# Side-chain replacements in a minibinder against a carboxypeptidase regulatory-like domain

The target was the carboxypeptidase regulatory-like domain-containing protein from a Betaproteobacteria bacterium.

Target sequence: MMPTTRRFLLGLVVISLAAAAHADEGTLPPERSQGSVTYVSGGIGKDESDAMKQAASRYSLAIEMASPASPRAEYVADVKIDIRDQRGATVLNTISDGPILLANLPPGRYTVSATKDGASQRRDIIIGSGARPRVMFSFPEPN

Starting minibinder sequence: SEEIERLKRLYKRYMRALIRDHKKYGKKYKFFDEKVFEEYQKNADTLEEMLVYLEPIIKIFEKYPEIFEKYGFSLSALKNLYKKVKKLAEEE

Modelled complex:
């Protein structure tokens, strides 16, 4: 009837090194919103670009931005993207962080404008056909 | 200002992506000193620090374009970031 000791334990601690869980899964950029439109902008480096290409099927619109160059085209960033509905109202206005922007737009007709260094291009798109439009904007490389 | 803070965030994203891709795909290339990369992933606190850290990276990518295929990195985006930072630094 004398309890004399107890404890112990310890546990082997383990430093179990987190070795096991360091994968950088989910390298998508943070998702942002403007009104009802959600979007991600990035494509910076191989892992993020690959993740965004895999995620593109979850977004109704994908935009890629590139510059023709020799010997091969280069992706560009810092493009002002303005998307307007058929009534002319802006539904997304942002500056791209990298060469890929993915956005969820409701079904409808839109004009996508892309401006880099003062030069603008526009494309009309339709969302809701079951396809996810993919738009490429190509900007001449300055010197 | 808001533009300076945007450029600082973009700088951090570019450096993190470069270091991550280098660790996965680029270790066999001896163009970059790993200690220099470790320093570059720290926050650059001023516009001038960002320029100092970007210049050697841009020069290496200009000289060895095959790195873009291995890293999936946009040299044009890096140069654009450098140009915008330099312009703001000269205005101050």
């Amino acid at each position: 009837m004398m309890p004399t000791t107890r404890r112990f334990l310890l546990g082997l601690v383990v430093i179990s090194l987190a070795a096991a869980a360091h994968a950088d899964e989910g390298t998508l950029p943070p998702e942002r919103s403007q009104g009802s439109v959600t979007y991600v902008s990035g494509g910076i480096g191989k892992d993020e670009s690959d993740a965004m290409k895999q995620a593109a099927s979850r977004y109704s619109l994908a935009i890629e931005m590139a510059s023709p160059a020799s010997p091969r085209a280069e992706y560009v960033a810092d493009v002002k993207i303005d998307i307007r509905d058929q009534r002319g109202a802006t539904v997304l206005n942002t500056i791209s962080d990298g060469p890929i922007l993915l956005a969820n737009l409701p079904p409808g007709r839109y004009t996508v404008s892309a401006t880099k260094d003062g030069a603008s291009q526009r494309r009309d798109i339709i969302i809701g056909s079951g396809a996810r439009p993919r738009v490429m904007f190509s900007f001449p490389e300055p010197n | 200002s808001e533009e300076i803070e945007r450029l600082k965030r973009l700088y951090k994203r570019y450096m993190r992506a470069l270091i991550r891709d280098h660790k996965k795909y680029g270790k066999k290339y001896k163009f970059f000193d790993e200690k220099v990369f470790e320093e570059y992933q720290k926050n650059a606190d001023t516009l001038e620090e960002m320029l100092v850290y970007l210049e050697p990276i841009i020069k290496i990518f200009e000289k060895y374009p095959e790195i873009f295929e291995k890293y999936g990195f946009s040299l044009s985006a890096l140069k654009n970031l450098y140009k915008k930072v330099k312009k703001l630094a000269e205005e101050e």

All structures and binding outcomes described here were computed, and none was measured.

## 1. Leu10→Lys + Tyr25→His

Both positions lay in the binder's first helix. Leu10 rested against target Asp97, while Tyr25 touched target Lys46 and hydrogen-bonded to Asp47. This design came out behind the starting sequence in the prediction. No reliable bound arrangement emerged, and either replacement could have been responsible. The starting sequence remained the template, the best design so far.

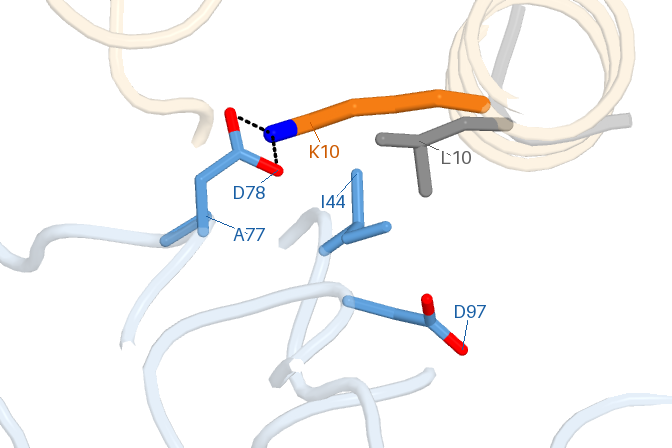
Leu10→Lys near target Ile44, Ala77, Asp78 and Asp97, with the old side chain gray, the new one orange and target residues blue. The close-ups each come from a single predicted structure, whose polar contacts are dashed; the description keeps to bonds found in a majority of the models.

## 2. Gln41→Leu

Gln41 sat in a binder loop, with no steady hold on the target. The prediction put this design about level with the template, which was kept. Leucine did not engage the target either, and a new hydrogen bond from binder Asp21 to the backbone of target Asp47 brought no evident advantage.

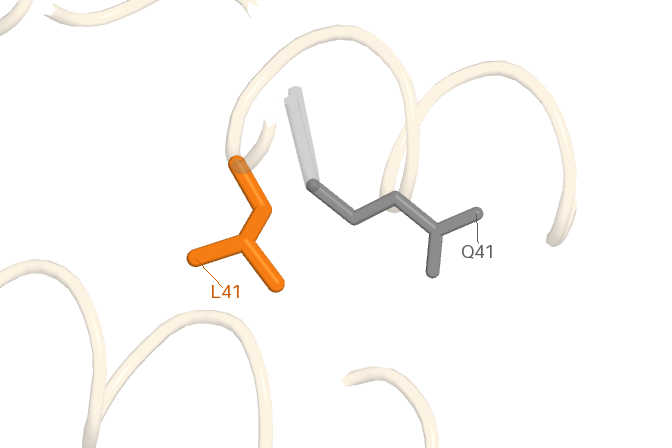
Gln41→Leu, with no target residue close enough to draw.

## 3. Arg6→Gln

Near the start of the first helix, binder Arg6 formed a salt bridge with target Asp78 and leaned on Ile95. By the score, the design was far inferior to the template. The complex could no longer be placed with confidence. Glutamine is shorter and uncharged, so I suspect it removed an anchor that needed both reach and positive charge.

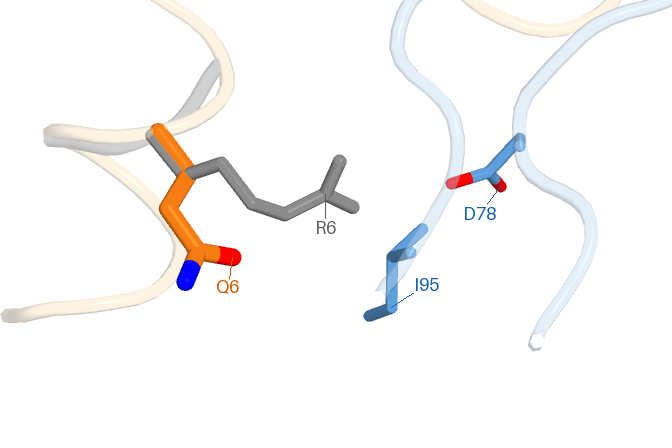
Arg6→Gln beside target Asp78 and Ile95, with the variant laid onto the earlier design's pose.

## 4. Tyr71→Ala

Tyr71, at the end of the binder's fourth helix, met target Lys46 through a hydrogen bond between their backbones. The design came out ahead in the prediction and became the template.

Alanine kept that bond, and the binder shifted. Its Gly72 gained a main-chain hydrogen bond to target Gly45, and its Arg13 reached target Pro29. Binder Asp21 lost its bond to the target Lys46 backbone but also moved away from the like-charged Asp47, against which binder Lys24 stopped packing. Removing the ring may have let the two backbones pair more closely.

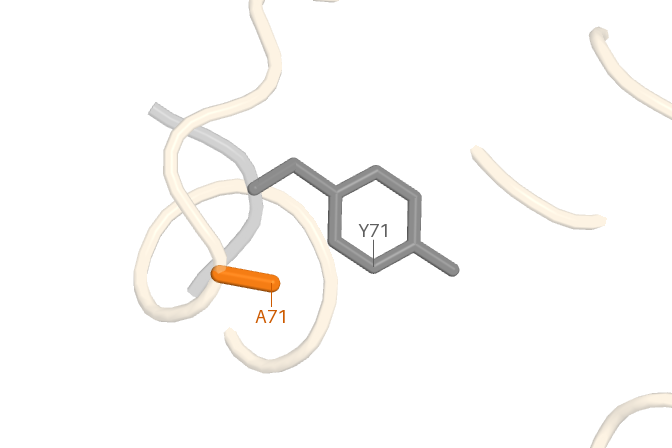
Tyr71→Ala, with no target residue near enough to be shown.

## 5. Phe37→Tyr

Phe37 belonged to the binder's second helix and had no regular partner on the target. The score scarcely distinguished this design from the template, which stayed in place. Although the pose moved, the added hydroxyl found no lasting target contact.

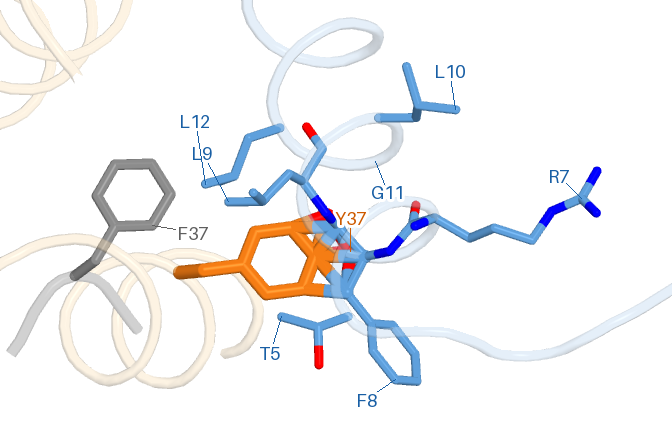
Phe37→Tyr with target Thr5 and Arg7 through Leu12, the old binder laid onto the new pose.

## 6. Ile19→Val + Lys42→Met + Ser74→Thr

Binder Ile19, in the first helix, and Lys42, in a loop, made no steady target contacts. Ser74, in the loop before the fifth helix, grazed target Glu74 and Tyr75. The combination proved inferior to the template by the score.

Val19 and Met42 stayed out of contact, and Thr74 only brushed Tyr75. As the pose shifted, target Gly45 lost its backbone bond to binder Gly72 and its contact with binder Phe73. A branched threonine could have disturbed this loop, though the other replacements cannot be excluded.

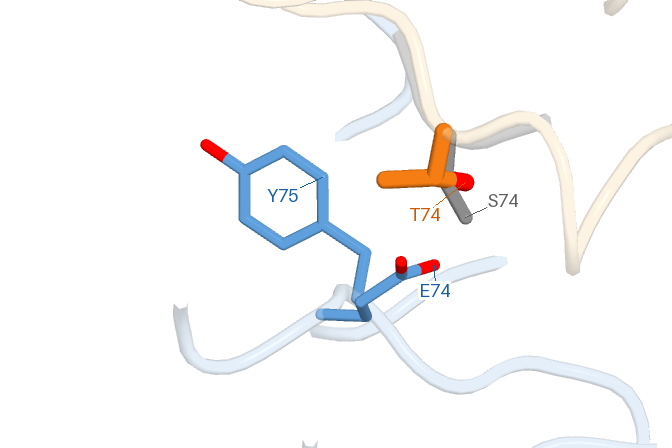
Ser74→Thr next to target Glu74 and Tyr75.

## 7. Arg16→Asn + Glu69→Ala

Arg16, in the binder's first helix, had no consistent target contact, and Glu69, in the fourth, only skimmed target Arg72. In the prediction this pair came out ahead, and both replacements entered the template. Neither new residue engaged the target, but binder Ser74 gained a hydrogen bond to the backbone of target Tyr75. The benefit was probably indirect, and the contacts did not reveal which replacement supplied it.

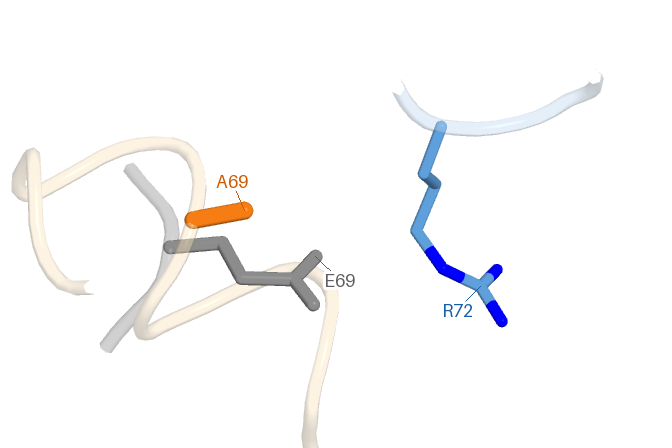
Glu69→Ala near target Arg72.

## 8. Phe37→Tyr + Gln41→Leu + Asn80→Lys

Binder Phe37 and Gln41 still lacked steady target partners, while Asn80, in the fifth helix, hydrogen-bonded to target Asp78. This design was superior by the score, and all three replacements were carried forward.

Lys80 formed salt bridges with target Asp78 and Asp117 and lay against Asn143, although it also approached the positive Lys116. Binder Tyr14 gained a hydrogen bond to target Tyr75, as binder Ser74 lost its bond to that residue's backbone. Tyr37 and Leu41 made no stable contacts, and each had been neutral on an earlier template. A long, positive side chain reaching acidic partners was therefore a plausible explanation, but Lys80 was never tested alone.

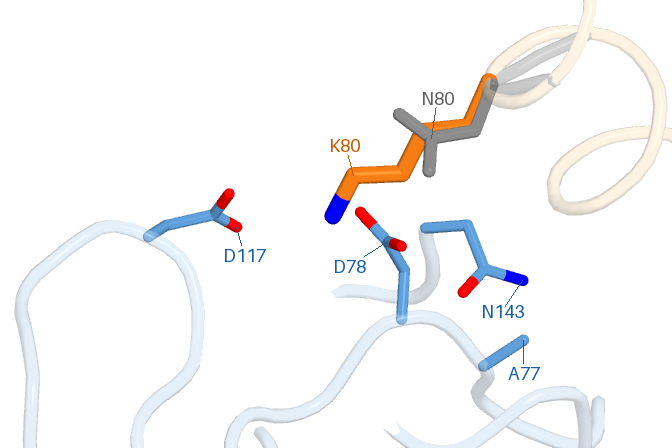
Asn80→Lys among target Ala77, Asp78, Asp117 and Asn143, with the old binder laid onto the new pose.

## 9. Tyr29→Arg + Leu75→Val + Ala77→Trp

Tyr29, in the binder's first helix, had no persistent target contact. In the fifth helix, binder Leu75 just reached target Glu74, and binder Ala77 sat against target Asn143. The prediction placed the design ahead, making it the new template.

Trp77 spread across target Tyr75, Ala77, Asp78 and Asn143, whereas Arg29 and Val75 made no steady contacts. Binder Tyr25 gained a hydrogen bond and close contact with target Asp47. In exchange, binder Lys80 let go of target Asp78, and binder Tyr14 lost its hydrogen bond to target Tyr75. The broad indole ring probably covered surface that alanine could not, though its contribution was not isolated.

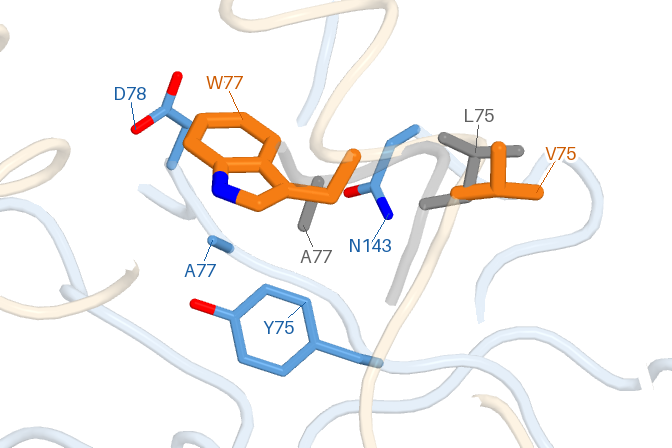
Ala77→Trp + Leu75→Val beside target Tyr75, Ala77, Asp78 and Asn143.

## 10. Gly72→Ser

Gly72, in the loop after the binder's fourth helix, paired its backbone with that of target Gly45. This design came out far behind the template in the prediction.

Serine kept the bond and pressed against Gly45. Binder Arg13, Arg20 and Asp21 added contacts with target Asp97, Asp47 and Gly45, respectively. However, binder Ala71 lost its backbone bond to target Lys46, and binder Ser76 its hydrogen bond to target Asn143. The loop probably needed glycine's small size or conformational freedom.

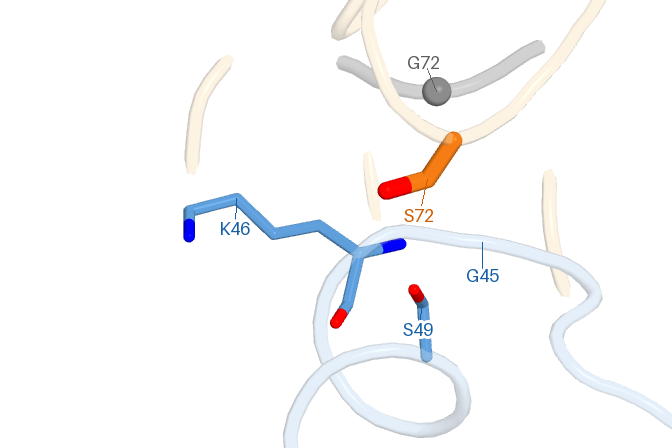
Gly72→Ser near target Gly45, Lys46 and Ser49.

## 11. Lys70→Leu

Lys70, in the binder's fourth helix, made only glancing contact with target Lys46. The score rated the design far inferior to the template. Leucine touched Lys46 just as lightly, and the pose shifted. Binder Arg13 gained contact with target Asp97, while binder Asp21 met target Gly45 and hydrogen-bonded to the Lys46 backbone. These contacts did not explain the decline.

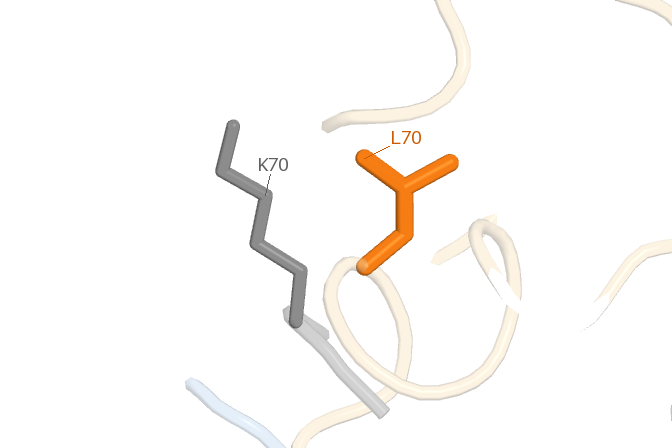
Lys70→Leu with the old binder laid onto the new pose and no target residue close enough to draw.

## 12. Arg6→Lys + Arg13→Lys + Ser74→Gln

Binder Arg6 held target Asp78 and Ile95. Further along the first helix, Arg13 formed salt bridges with target Glu48 and Asp97, hydrogen-bonded to the Ser41 backbone and lay against Ile44. Binder Ser74 hydrogen-bonded to target Glu74 and touched Tyr75. Together the replacements came out far behind the template in the prediction.

No trustworthy pose was found. Lysine preserves charge but lacks arginine's flat guanidinium group, which can bond to several partners at once. That may have mattered at either position, although Gln74 could also have contributed.

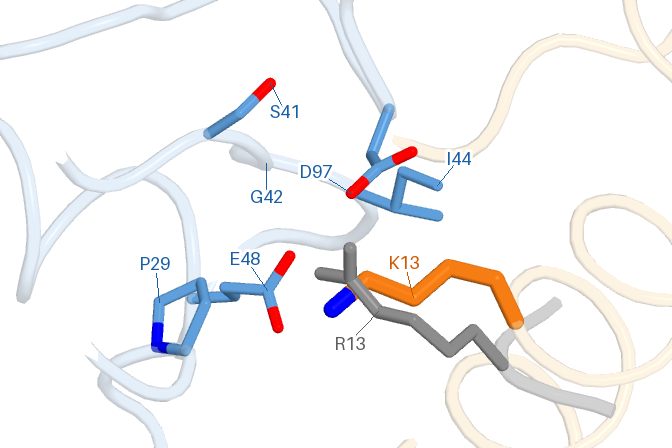
Arg13→Lys among target Pro29, Ser41, Gly42, Ile44, Glu48 and Asp97.

## 13. Leu10→Arg + Glu66→Met + Ser74→Gln

Binder Leu10 lay against target Asp97, and Glu66, in the fourth helix, had no steady target partner. Binder Ser74 contacted target Glu74 and Tyr75. The design was inferior to the template by the score.

Arg10 made salt bridges with target Asp78 and Asp97 and a hydrogen bond to the Ser96 backbone, while Met66 stayed out of contact. Gln74 touched target Glu74 without hydrogen-bonding to it, and binder Ser76 lost its bonds to target Glu74 and Asn143. Binder Arg13 also drew near the like-charged target Arg32. These costs may have outweighed the new salt bridges, but no single replacement could be blamed.

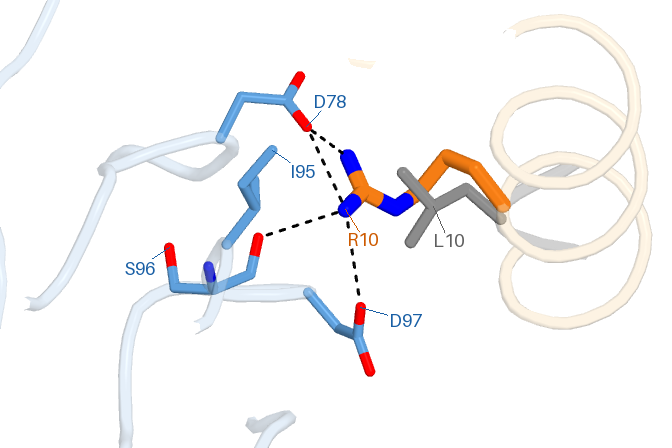
Leu10→Arg beside target Asp78, Ile95, Ser96 and Asp97.

## 14. Arg6→Tyr + Ala17→Tyr + Lys24→Tyr

Along the binder's first helix, Arg6 engaged target Asp78 and Ile95, Ala17 fitted against target Ile44, and Lys24 formed a salt bridge with target Asp47. The prediction left this design far behind the template. Its placement on the target was too uncertain to interpret. Losing positive charges opposite the aspartates and crowding Ile44 with a ring were both plausible causes.

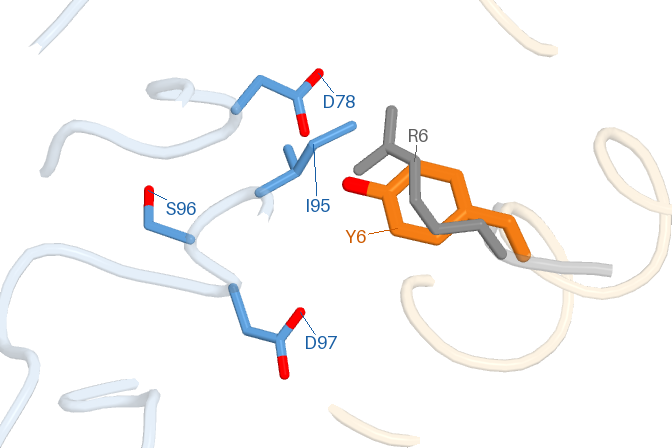
Arg6→Tyr near target Asp78, Ile95, Ser96 and Asp97, with the variant laid onto the earlier design's pose.

## 15. Arg9→Asn

Arg9, in the binder's first helix, made a salt bridge with target Asp97 while lying close to the positive target Arg32. By the score, this design was inferior to the template.

Asparagine had no steady target contact, and binder Tyr25 no longer packed against target Asp47. New contact between binder Arg13 and target Asp97, and a salt bridge from binder Glu66 to target Arg72, did not compensate. Arg9's attraction to Asp97 apparently outweighed its repulsion from Arg32.

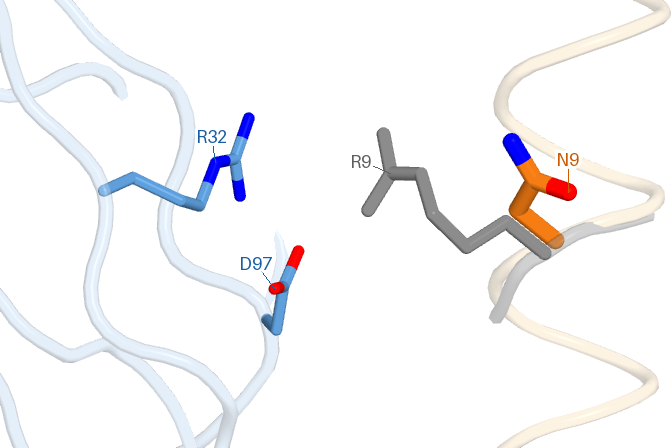
Arg9→Asn near target Arg32 and Asp97.

## 16. Tyr25→Phe + Phe73→Asp + Ser74→Asn

Binder Tyr25 lay against target Asp47 and hydrogen-bonded to it. In the binder's loop, Phe73 covered target Ile44 and Gly45, and Ser74 contacted target Glu74 and Tyr75. This design came out far behind the template in the prediction.

No dependable complex was obtained. The replacements removed a hydrogen-bonding hydroxyl, put a negative charge against a nonpolar patch and enlarged a small loop residue, any of which might have hurt.

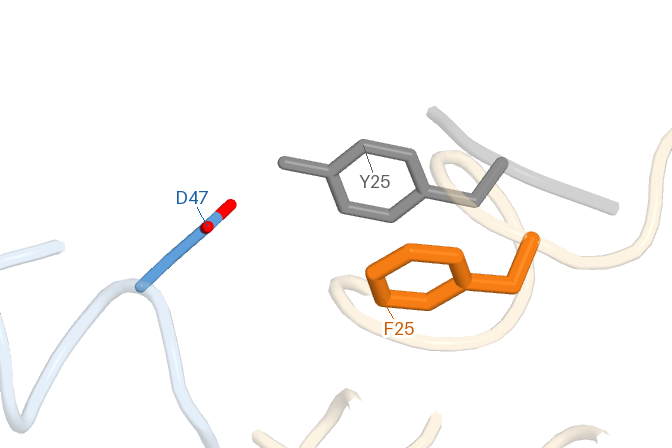
Tyr25→Phe beside target Asp47, with the variant laid onto the earlier design's pose.

## What this target wants from a binder

Design 9 was the best overall. It came out far ahead of the start in the prediction, with a confidently modelled interface, and carried Arg16→Asn + Tyr29→Arg + Phe37→Tyr + Gln41→Leu + Glu69→Ala + Tyr71→Ala + Leu75→Val + Ala77→Trp + Asn80→Lys.

Final sequence: SEEIERLKRLYKRYMNALIRDHKKYGKKRKFFDEKVYEEYLKNADTLEEMLVYLEPIIKIFEKYPEIFAKAGFSVSWLKKLYKKVKKLAEEE

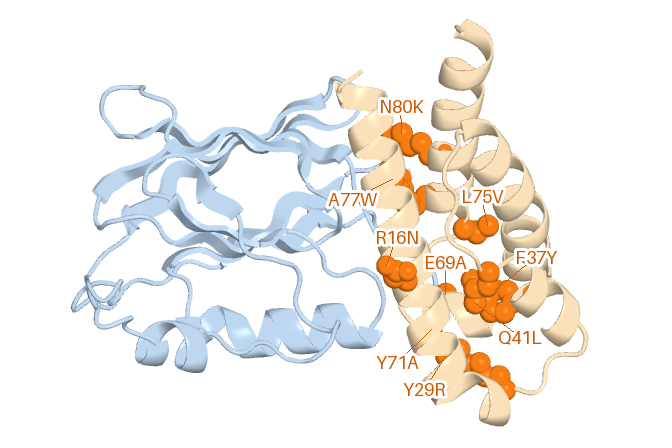
The final complex, with the target pale blue, the binder pale orange and side chains that differ from the start shown as orange spheres.

The predictions favored long, positive side chains facing the target's acidic residues. Binder Arg6 and Lys84 met Asp78, Arg9 and Arg13 met Asp97, Arg13 also reached Glu48, Lys24 met Asp47, and Lys80 met Asp117. Single replacements directly supported keeping Arg6 and Arg9. For nonpolar contact, the best model placed binder Tyr14, Ala17 and Phe73 around target Ile44, and a broad Trp77 over target Tyr75 and Asn143.

They also favored small residues at binder positions 71 and 72, where alanine and glycine paired with the backbone of target Lys46 and Gly45. Hydroxyl groups completed the interface, with binder Ser74 and Ser76 bonding to target Glu74 and binder Tyr25 to target Asp47.

The predictions argued most clearly against glutamine at binder position 6, asparagine at 9, leucine at 70 and serine at 72. Every design that replaced binder Leu10, Tyr25 or Ser74 also came out behind, though always with other changes present. Extra contacts alone did not ensure better predicted binding, particularly when the backbone pairing or the serines' hydrogen bonds were lost.